# Antibody recognition of a DUF6877 domain-containing protein

The antibody Fv covers a largely helical surface on a DUF6877 domain-containing protein from Limosilactobacillus, where arginines lie among aromatic and polar side chains. All structures and binding changes described here are computed predictions, not measurements.

Target: MKDGMERINQLFDEYDFPLTAMQTVRVRLGDWFIGGGKSTDGYVWQQARYLENLIRYGLAERKAVIE

Starting design: VH: QVQLVQSGAEVKKPGSSVKVSCKASGGSSRIHVISWVRQAPGQGLEWMGWIDIEFDTTNYAQKFQGRVIITADESSNTAYMELNSLKSEDTAVYYCAKTDDEPILPLGGDNPDLFDIWGQGTMVTVSS VL: DIVLTQTPLSLPVSLGDQASISCRSSQSLVHGDGNTYVHWYLQKPGQSPKLLIYKVSNRFSGVPDRFSGSGSGTDFTLKISRVEAEDLGVYFCSQSDYYATVTFGAGTKLELK

Binder residues carry H: for the heavy chain or L: for the light chain, and target residues have no prefix. Numbering is sequential along each chain, not by an antibody scheme. Each mutant is made from and compared with the working design, the best so far.

1. H:F55D replaces a CDR-H2 phenylalanine that rests against W45, A48, R49 and E52. The mutant is predicted to bind far worse and is set aside. It cannot be placed reliably on the target, so its contacts are unknown. A short, charged aspartate is probably a poor substitute for a ring covering tryptophan, alanine and the hydrocarbon stems of charged side chains.

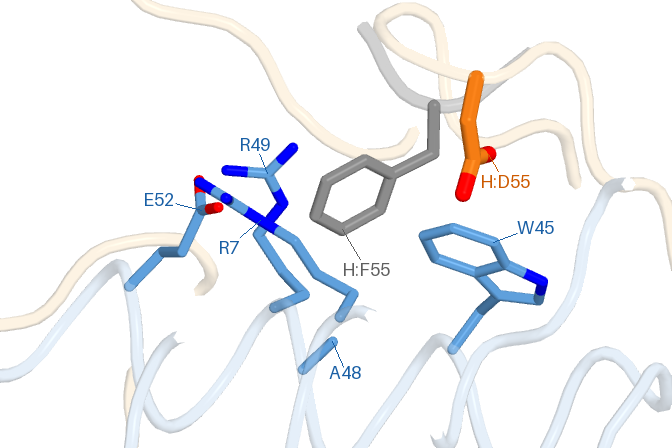
H:F55D laid onto the earlier pose, with the old side chain gray, the new one orange and target residues R7, W45, A48, R49 and E52 blue. In every panel, a dashed line is a polar contact in that particular model; the description keeps to bonds found in a majority of the models.

2. H:P106E changes a CDR-H3 proline that has no lasting contact with the target. The predicted effect is positive, and the edit enters the working design. Glutamate makes no consistent contact either, so the contacts do not explain the gain. Altered loop flexibility or distant attraction to the target's arginines might contribute.

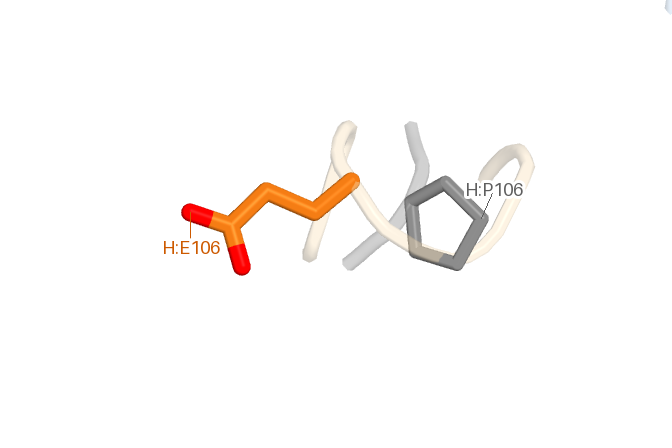
H:P106E, with no target residue near enough to draw.

3. H:F55Y is combined with H:G109S. The phenylalanine covers W45, A48, R49 and E52 and now hydrogen-bonds to K2 through backbone, while the CDR-H3 glycine grazes Y50. The pair is expected to reduce affinity greatly and is dropped. Tyrosine lies against R7, W45, A48 and R49 and hydrogen-bonds to E52, and serine still only grazes Y50. The K2 bond disappears, as do CDR-H3 contacts with N53, L59 and P18. Either the added hydroxyl or the loss of a flexible glycine could disturb the fit.

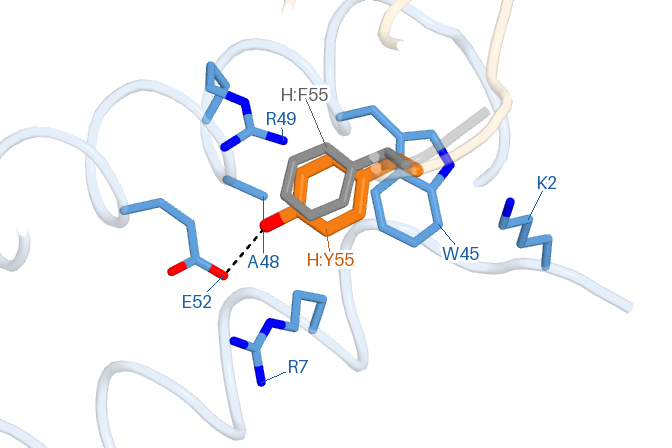
H:F55Y with K2, R7, W45, A48, R49 and E52.

4. H:F55I puts a branched aliphatic group in place of the same ring over W45, A48, R49 and E52. This is predicted to impair binding severely, so phenylalanine stays. No dependable bound arrangement emerges. Hydrophobicity alone seems insufficient here, and the flat shape of the ring probably matters.

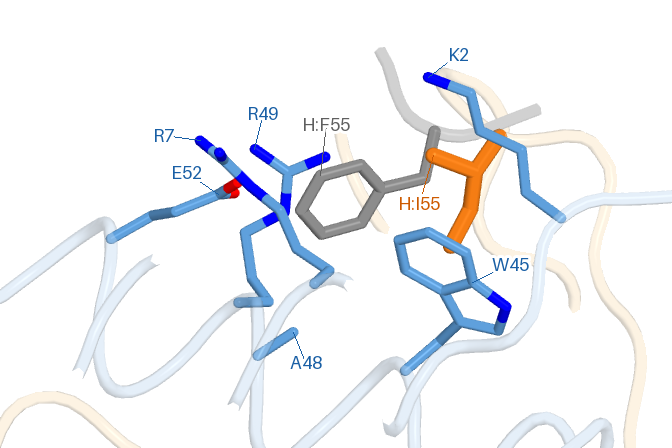
H:F55I beside K2, R7, W45, A48, R49 and E52.

5. H:D101E and H:P103I both alter CDR-H3. The aspartate forms a salt bridge with R56, a backbone hydrogen bond with N53 and a hydrogen bond with Y57, while the proline nestles against N53, L54, Y57 and L59. The predicted effect is strongly negative, and neither edit is kept. The binder shifts, leaving the glutamate just brushing Y57 and the isoleucine without a regular partner. H:E54 trades its R49 salt bridge for one with R56. The longer acid may not fit the aspartate's polar network, though the edits are not separated here.

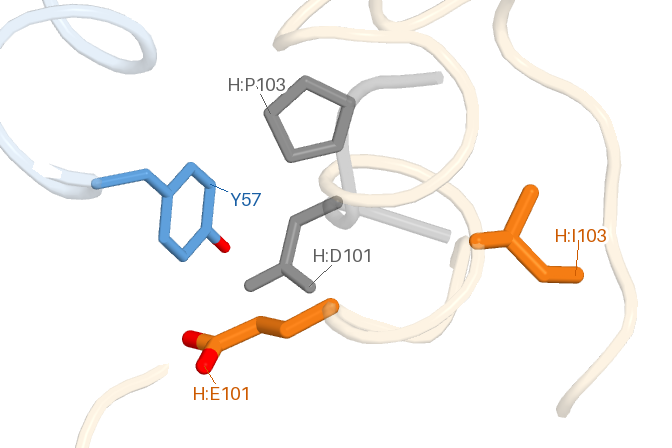
H:P103I and H:D101E near Y57, with the old binder laid onto the new pose.

6. H:P103G alone removes the proline ring that meets N53, L54, Y57 and L59. The mutant is predicted to bind worse and is discarded. Glycine holds no stable contact, although H:I104 and H:L105 now reach Y57. The backbone bond between H:D101 and N53 is lost. Glycine may leave the loop too mobile for its neighbours to compensate fully.

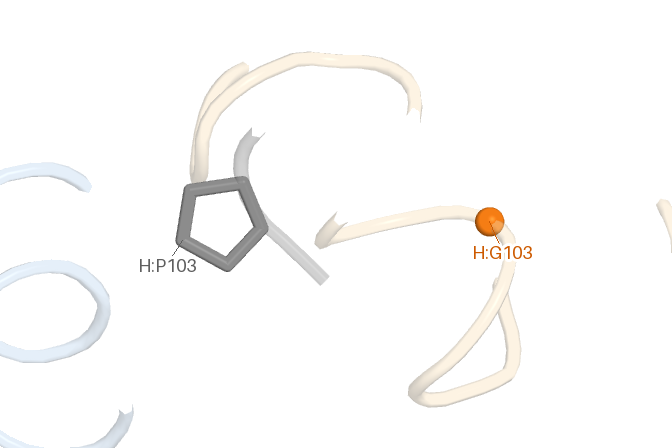
H:P103G, with the old binder laid onto the new pose and no target residue in range.

7. H:W50H shrinks a CDR-H2 tryptophan lying against G42 and Q46, and H:D101Q neutralizes the aspartate that engages N53, R56 and Y57. Together they are expected to reduce affinity sharply, and the working design stands. In a shifted pose, histidine only skims Q46, glutamine finds no lasting partner, and H:H32 leaves R49 and R56. Losing aromatic surface and a salt bridge plausibly loosens separate parts of the interface, in unknown shares.

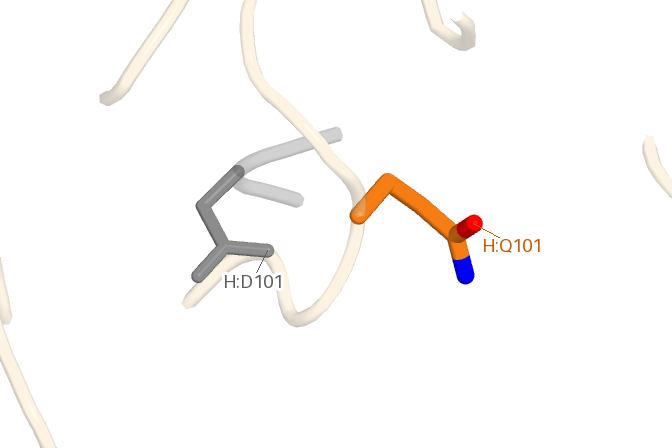
H:D101Q, with the old binder laid onto the new pose and no target residue close enough to show.

8. H:P103I is paired with H:D113Q, also in CDR-H3. The proline contacts N53, L54, Y57 and L59, and the aspartate hydrogen-bonds to Q46. The combination is predicted to improve binding, and both edits are carried forward. Isoleucine has no persistent contact, and glutamine merely brushes Q46. Around them, H:I104 and H:L105 settle against Y57, and the backbone bond of H:D101 moves from N53 to Y57. The gain may come from a reseated loop or the removal of a charge, but neither edit can be credited alone.

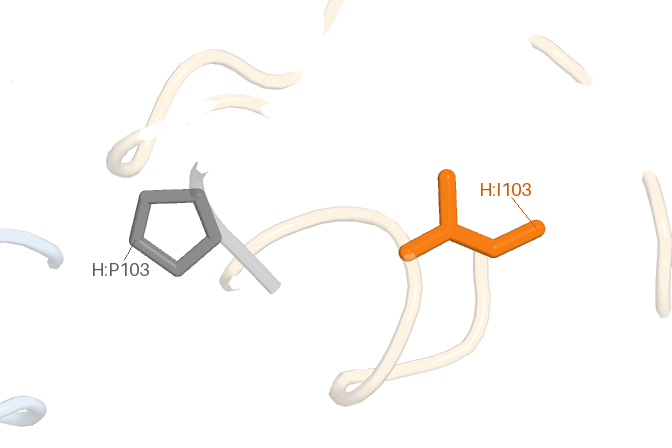
H:P103I, with the old binder laid onto the new pose and no target residue nearby.

9. H:F55W, H:D101S, L:Y37I and L:A100F come together. The phenylalanine covers the W45 patch, the aspartate pairs with R56, the tyrosine grazes R28, and the alanine sits against Y43 and Q46. This mutant is predicted to bind much worse and is not retained. Tryptophan covers the same patch without the K2 bond, and serine keeps the backbone bond to Y57 but loses the salt bridge. L:I37 has no regular contact, and L:F100 only skims Y43. The missing charge and the added bulk are both plausible causes.

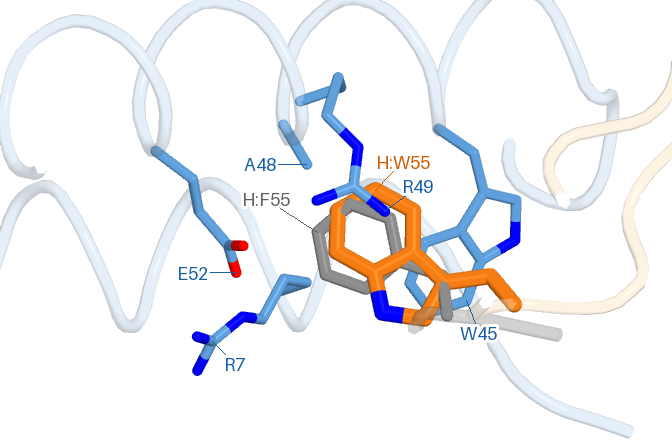
H:F55W with R7, W45, A48, R49 and E52.

10. H:E54S and H:G109M accompany L:Y98H and L:Y99L. The glutamate pairs with R49 while lying near the like-charged E52, and the glycine makes a backbone hydrogen bond to N53. L:Y99 leans on W32, whereas L:Y98 has no consistent partner. The predicted effect is large and negative, and all are dropped. The complex is too uncertain for contacts to explain this, although removing an acid beside R49 or crowding the loop at N53 could be costly.

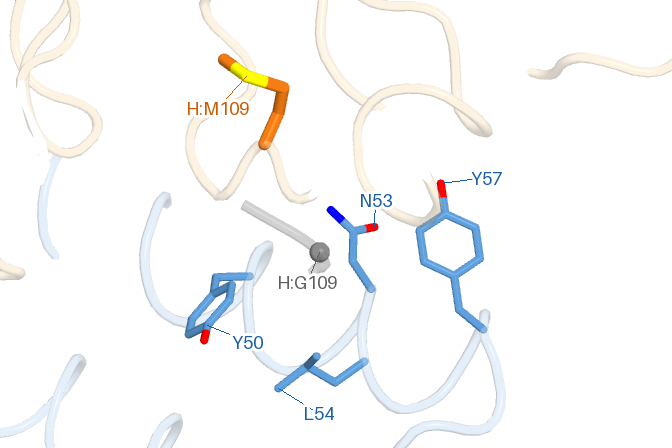
H:G109M laid onto the earlier pose beside Y50, N53, L54 and Y57.

11. The edits are H:G109P, H:D110F, L:D33G and L:A100L. Both aspartates form salt bridges with R28, and H:D110 also touches Y50. The glycine bonds to N53, and the alanine meets Y43 and Q46. The set is predicted to impair binding greatly and is rejected. Proline now rests on Y50, phenylalanine on T24 and Y50, and leucine on G42, Y43 and Q46, while L:G33 is disengaged. The new nonpolar contact apparently cannot repay the loss of the R28 salt bridges and the N53 bond.

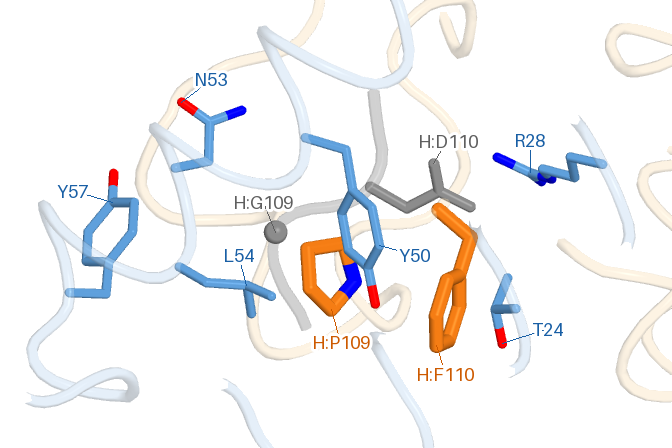
H:D110F and H:G109P with T24, R28, Y50, N53, L54 and Y57.

12. H:D52E lengthens a CDR-H2 acid paired with R49, and L:A100Q enlarges the CDR-L3 alanine against Y43 and Q46. These edits are expected to reduce affinity substantially, so neither is adopted. Glutamate keeps the salt bridge, glutamine only grazes Y43, and L:H31 gains a hydrogen bond to Y43. The contacts hardly explain so large a change, but longer side chains may fit poorly at either site.

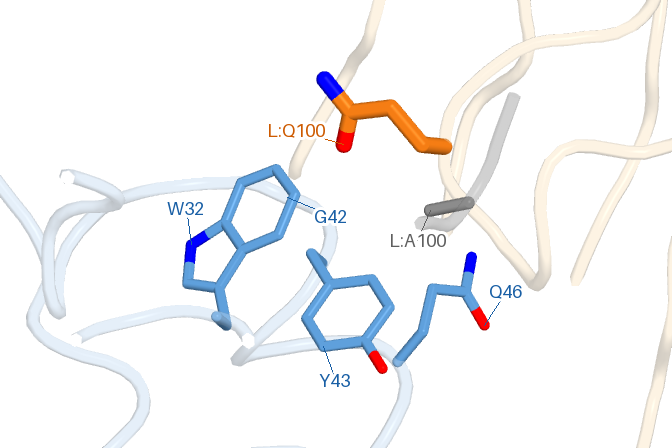
L:A100Q with W32, G42, Y43 and Q46.

13. H:H32R, H:I103L, L:D33N and L:A100G are made together. The CDR-H1 histidine lies against R49 and R56, and the isoleucine has no stable contact. The CDR-L1 aspartate pairs with R28, and the alanine touches Y43 and Q46. The mutant is predicted to bind better and becomes the working design. Arginine stays against R49 and R56 despite their like charge, leucine remains unengaged, asparagine meets T24, and glycine skims Y43 and Q46. L:D97 takes up a salt bridge with R28, perhaps offsetting the one lost. The contacts do not identify which edit helps.

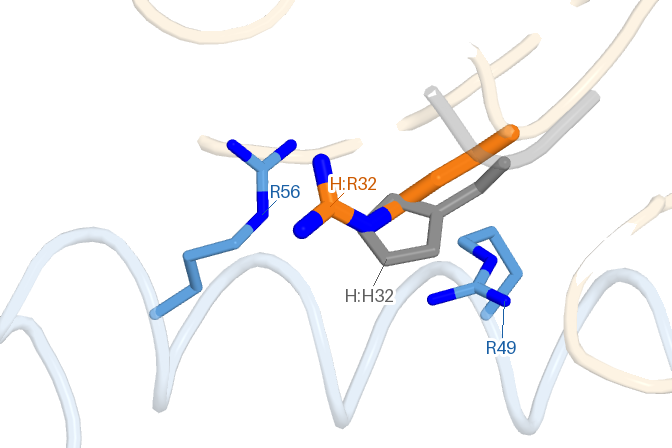
H:H32R beside R49 and R56.

14. H:R32L, H:E54M, H:G109L and L:N33G replace the arginine beside R49 and R56, the glutamate paired with R49, the glycine bonded to N53 and the asparagine on T24. The predicted effect is strongly negative, and the edits are discarded. The binder adopts a different pose, with H:L32 against R56 and Y57, H:M54 against R56, and L:G33 brushing Y43. H:L109 keeps the backbone bond and spreads over Y50, N53, L54 and Y57. These hydrophobic contacts seem a poor exchange for the R49 salt bridge and the earlier orientation.

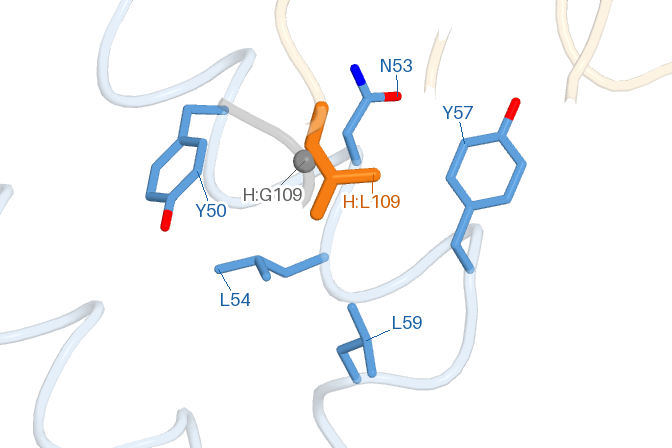
H:G109L with Y50, N53, L54, Y57 and L59.

15. H:T58Q changes a CDR-H2 threonine that just reaches G42. Predicted binding is essentially unchanged, and threonine is retained. Glutamine touches G42 just as lightly, while H:E54 gains some packing against R49. The position probably lies too near the rim for this exchange to matter.

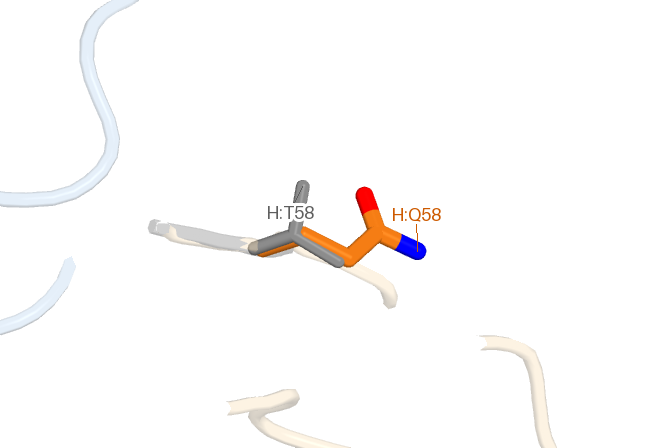
H:T58Q, with no target residue close enough to draw.

The best design overall is mutant 13, which has a confidently modelled interface and is predicted to bind far better than the starting design. Relative to that start, it carries H:H32R, H:P103L, H:P106E, H:D113Q, L:D33N and L:A100G.

Final design: VH: QVQLVQSGAEVKKPGSSVKVSCKASGGSSRIRVISWVRQAPGQGLEWMGWIDIEFDTTNYAQKFQGRVIITADESSNTAYMELNSLKSEDTAVYYCAKTDDELILELGGDNPQLFDIWGQGTMVTVSS VL: DIVLTQTPLSLPVSLGDQASISCRSSQSLVHGNGNTYVHWYLQKPGQSPKLLIYKVSNRFSGVPDRFSGSGSGTDFTLKISRVEAEDLGVYFCSQSDYYGTVTFGAGTKLELK

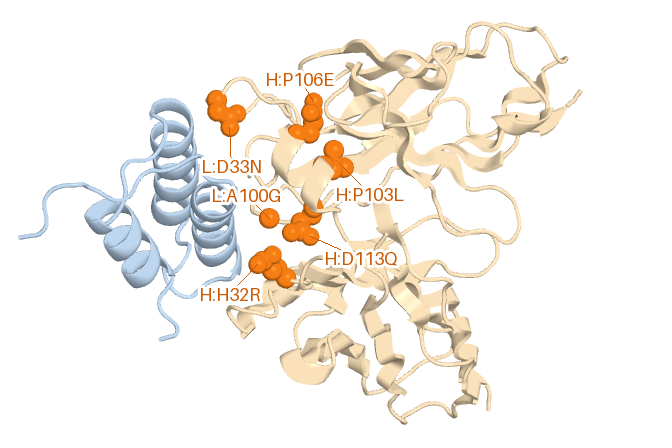
The final complex, with the target pale blue, the binder pale orange and side chains that differ from the start as orange spheres.

Against this target, the predictions favor aromatic packing flanked by acids that meet the arginines. Phenylalanine is preferred at H:55, over W45, A48, R49 and E52. Aspartate and isoleucine are strongly disfavored there, while tyrosine and tryptophan appear only in unfavorable combinations. H:W50 covers G42 and Q46, and L:Y99 covers W32 and Y43. The favored acids are H:D52 and H:E54 for R49, H:D101 for R56, and H:D110 with a light-chain aspartate for R28, although the evidence for each comes from combined edits.

In CDR-H3, the predictions favor nonpolar H:I104 and H:L105 against Y57, glutamate over proline at H:106, and backbone hydrogen bonds from H:G109 to N53 and H:N111 to Q46. Positions H:109 and L:100 seem best kept small, since every mutant enlarging either is predicted to bind far worse, though always alongside other edits. The predictions also argue against glycine at H:103, against lengthening H:D52 or H:D101, and against trading salt bridges for hydrophobic bulk.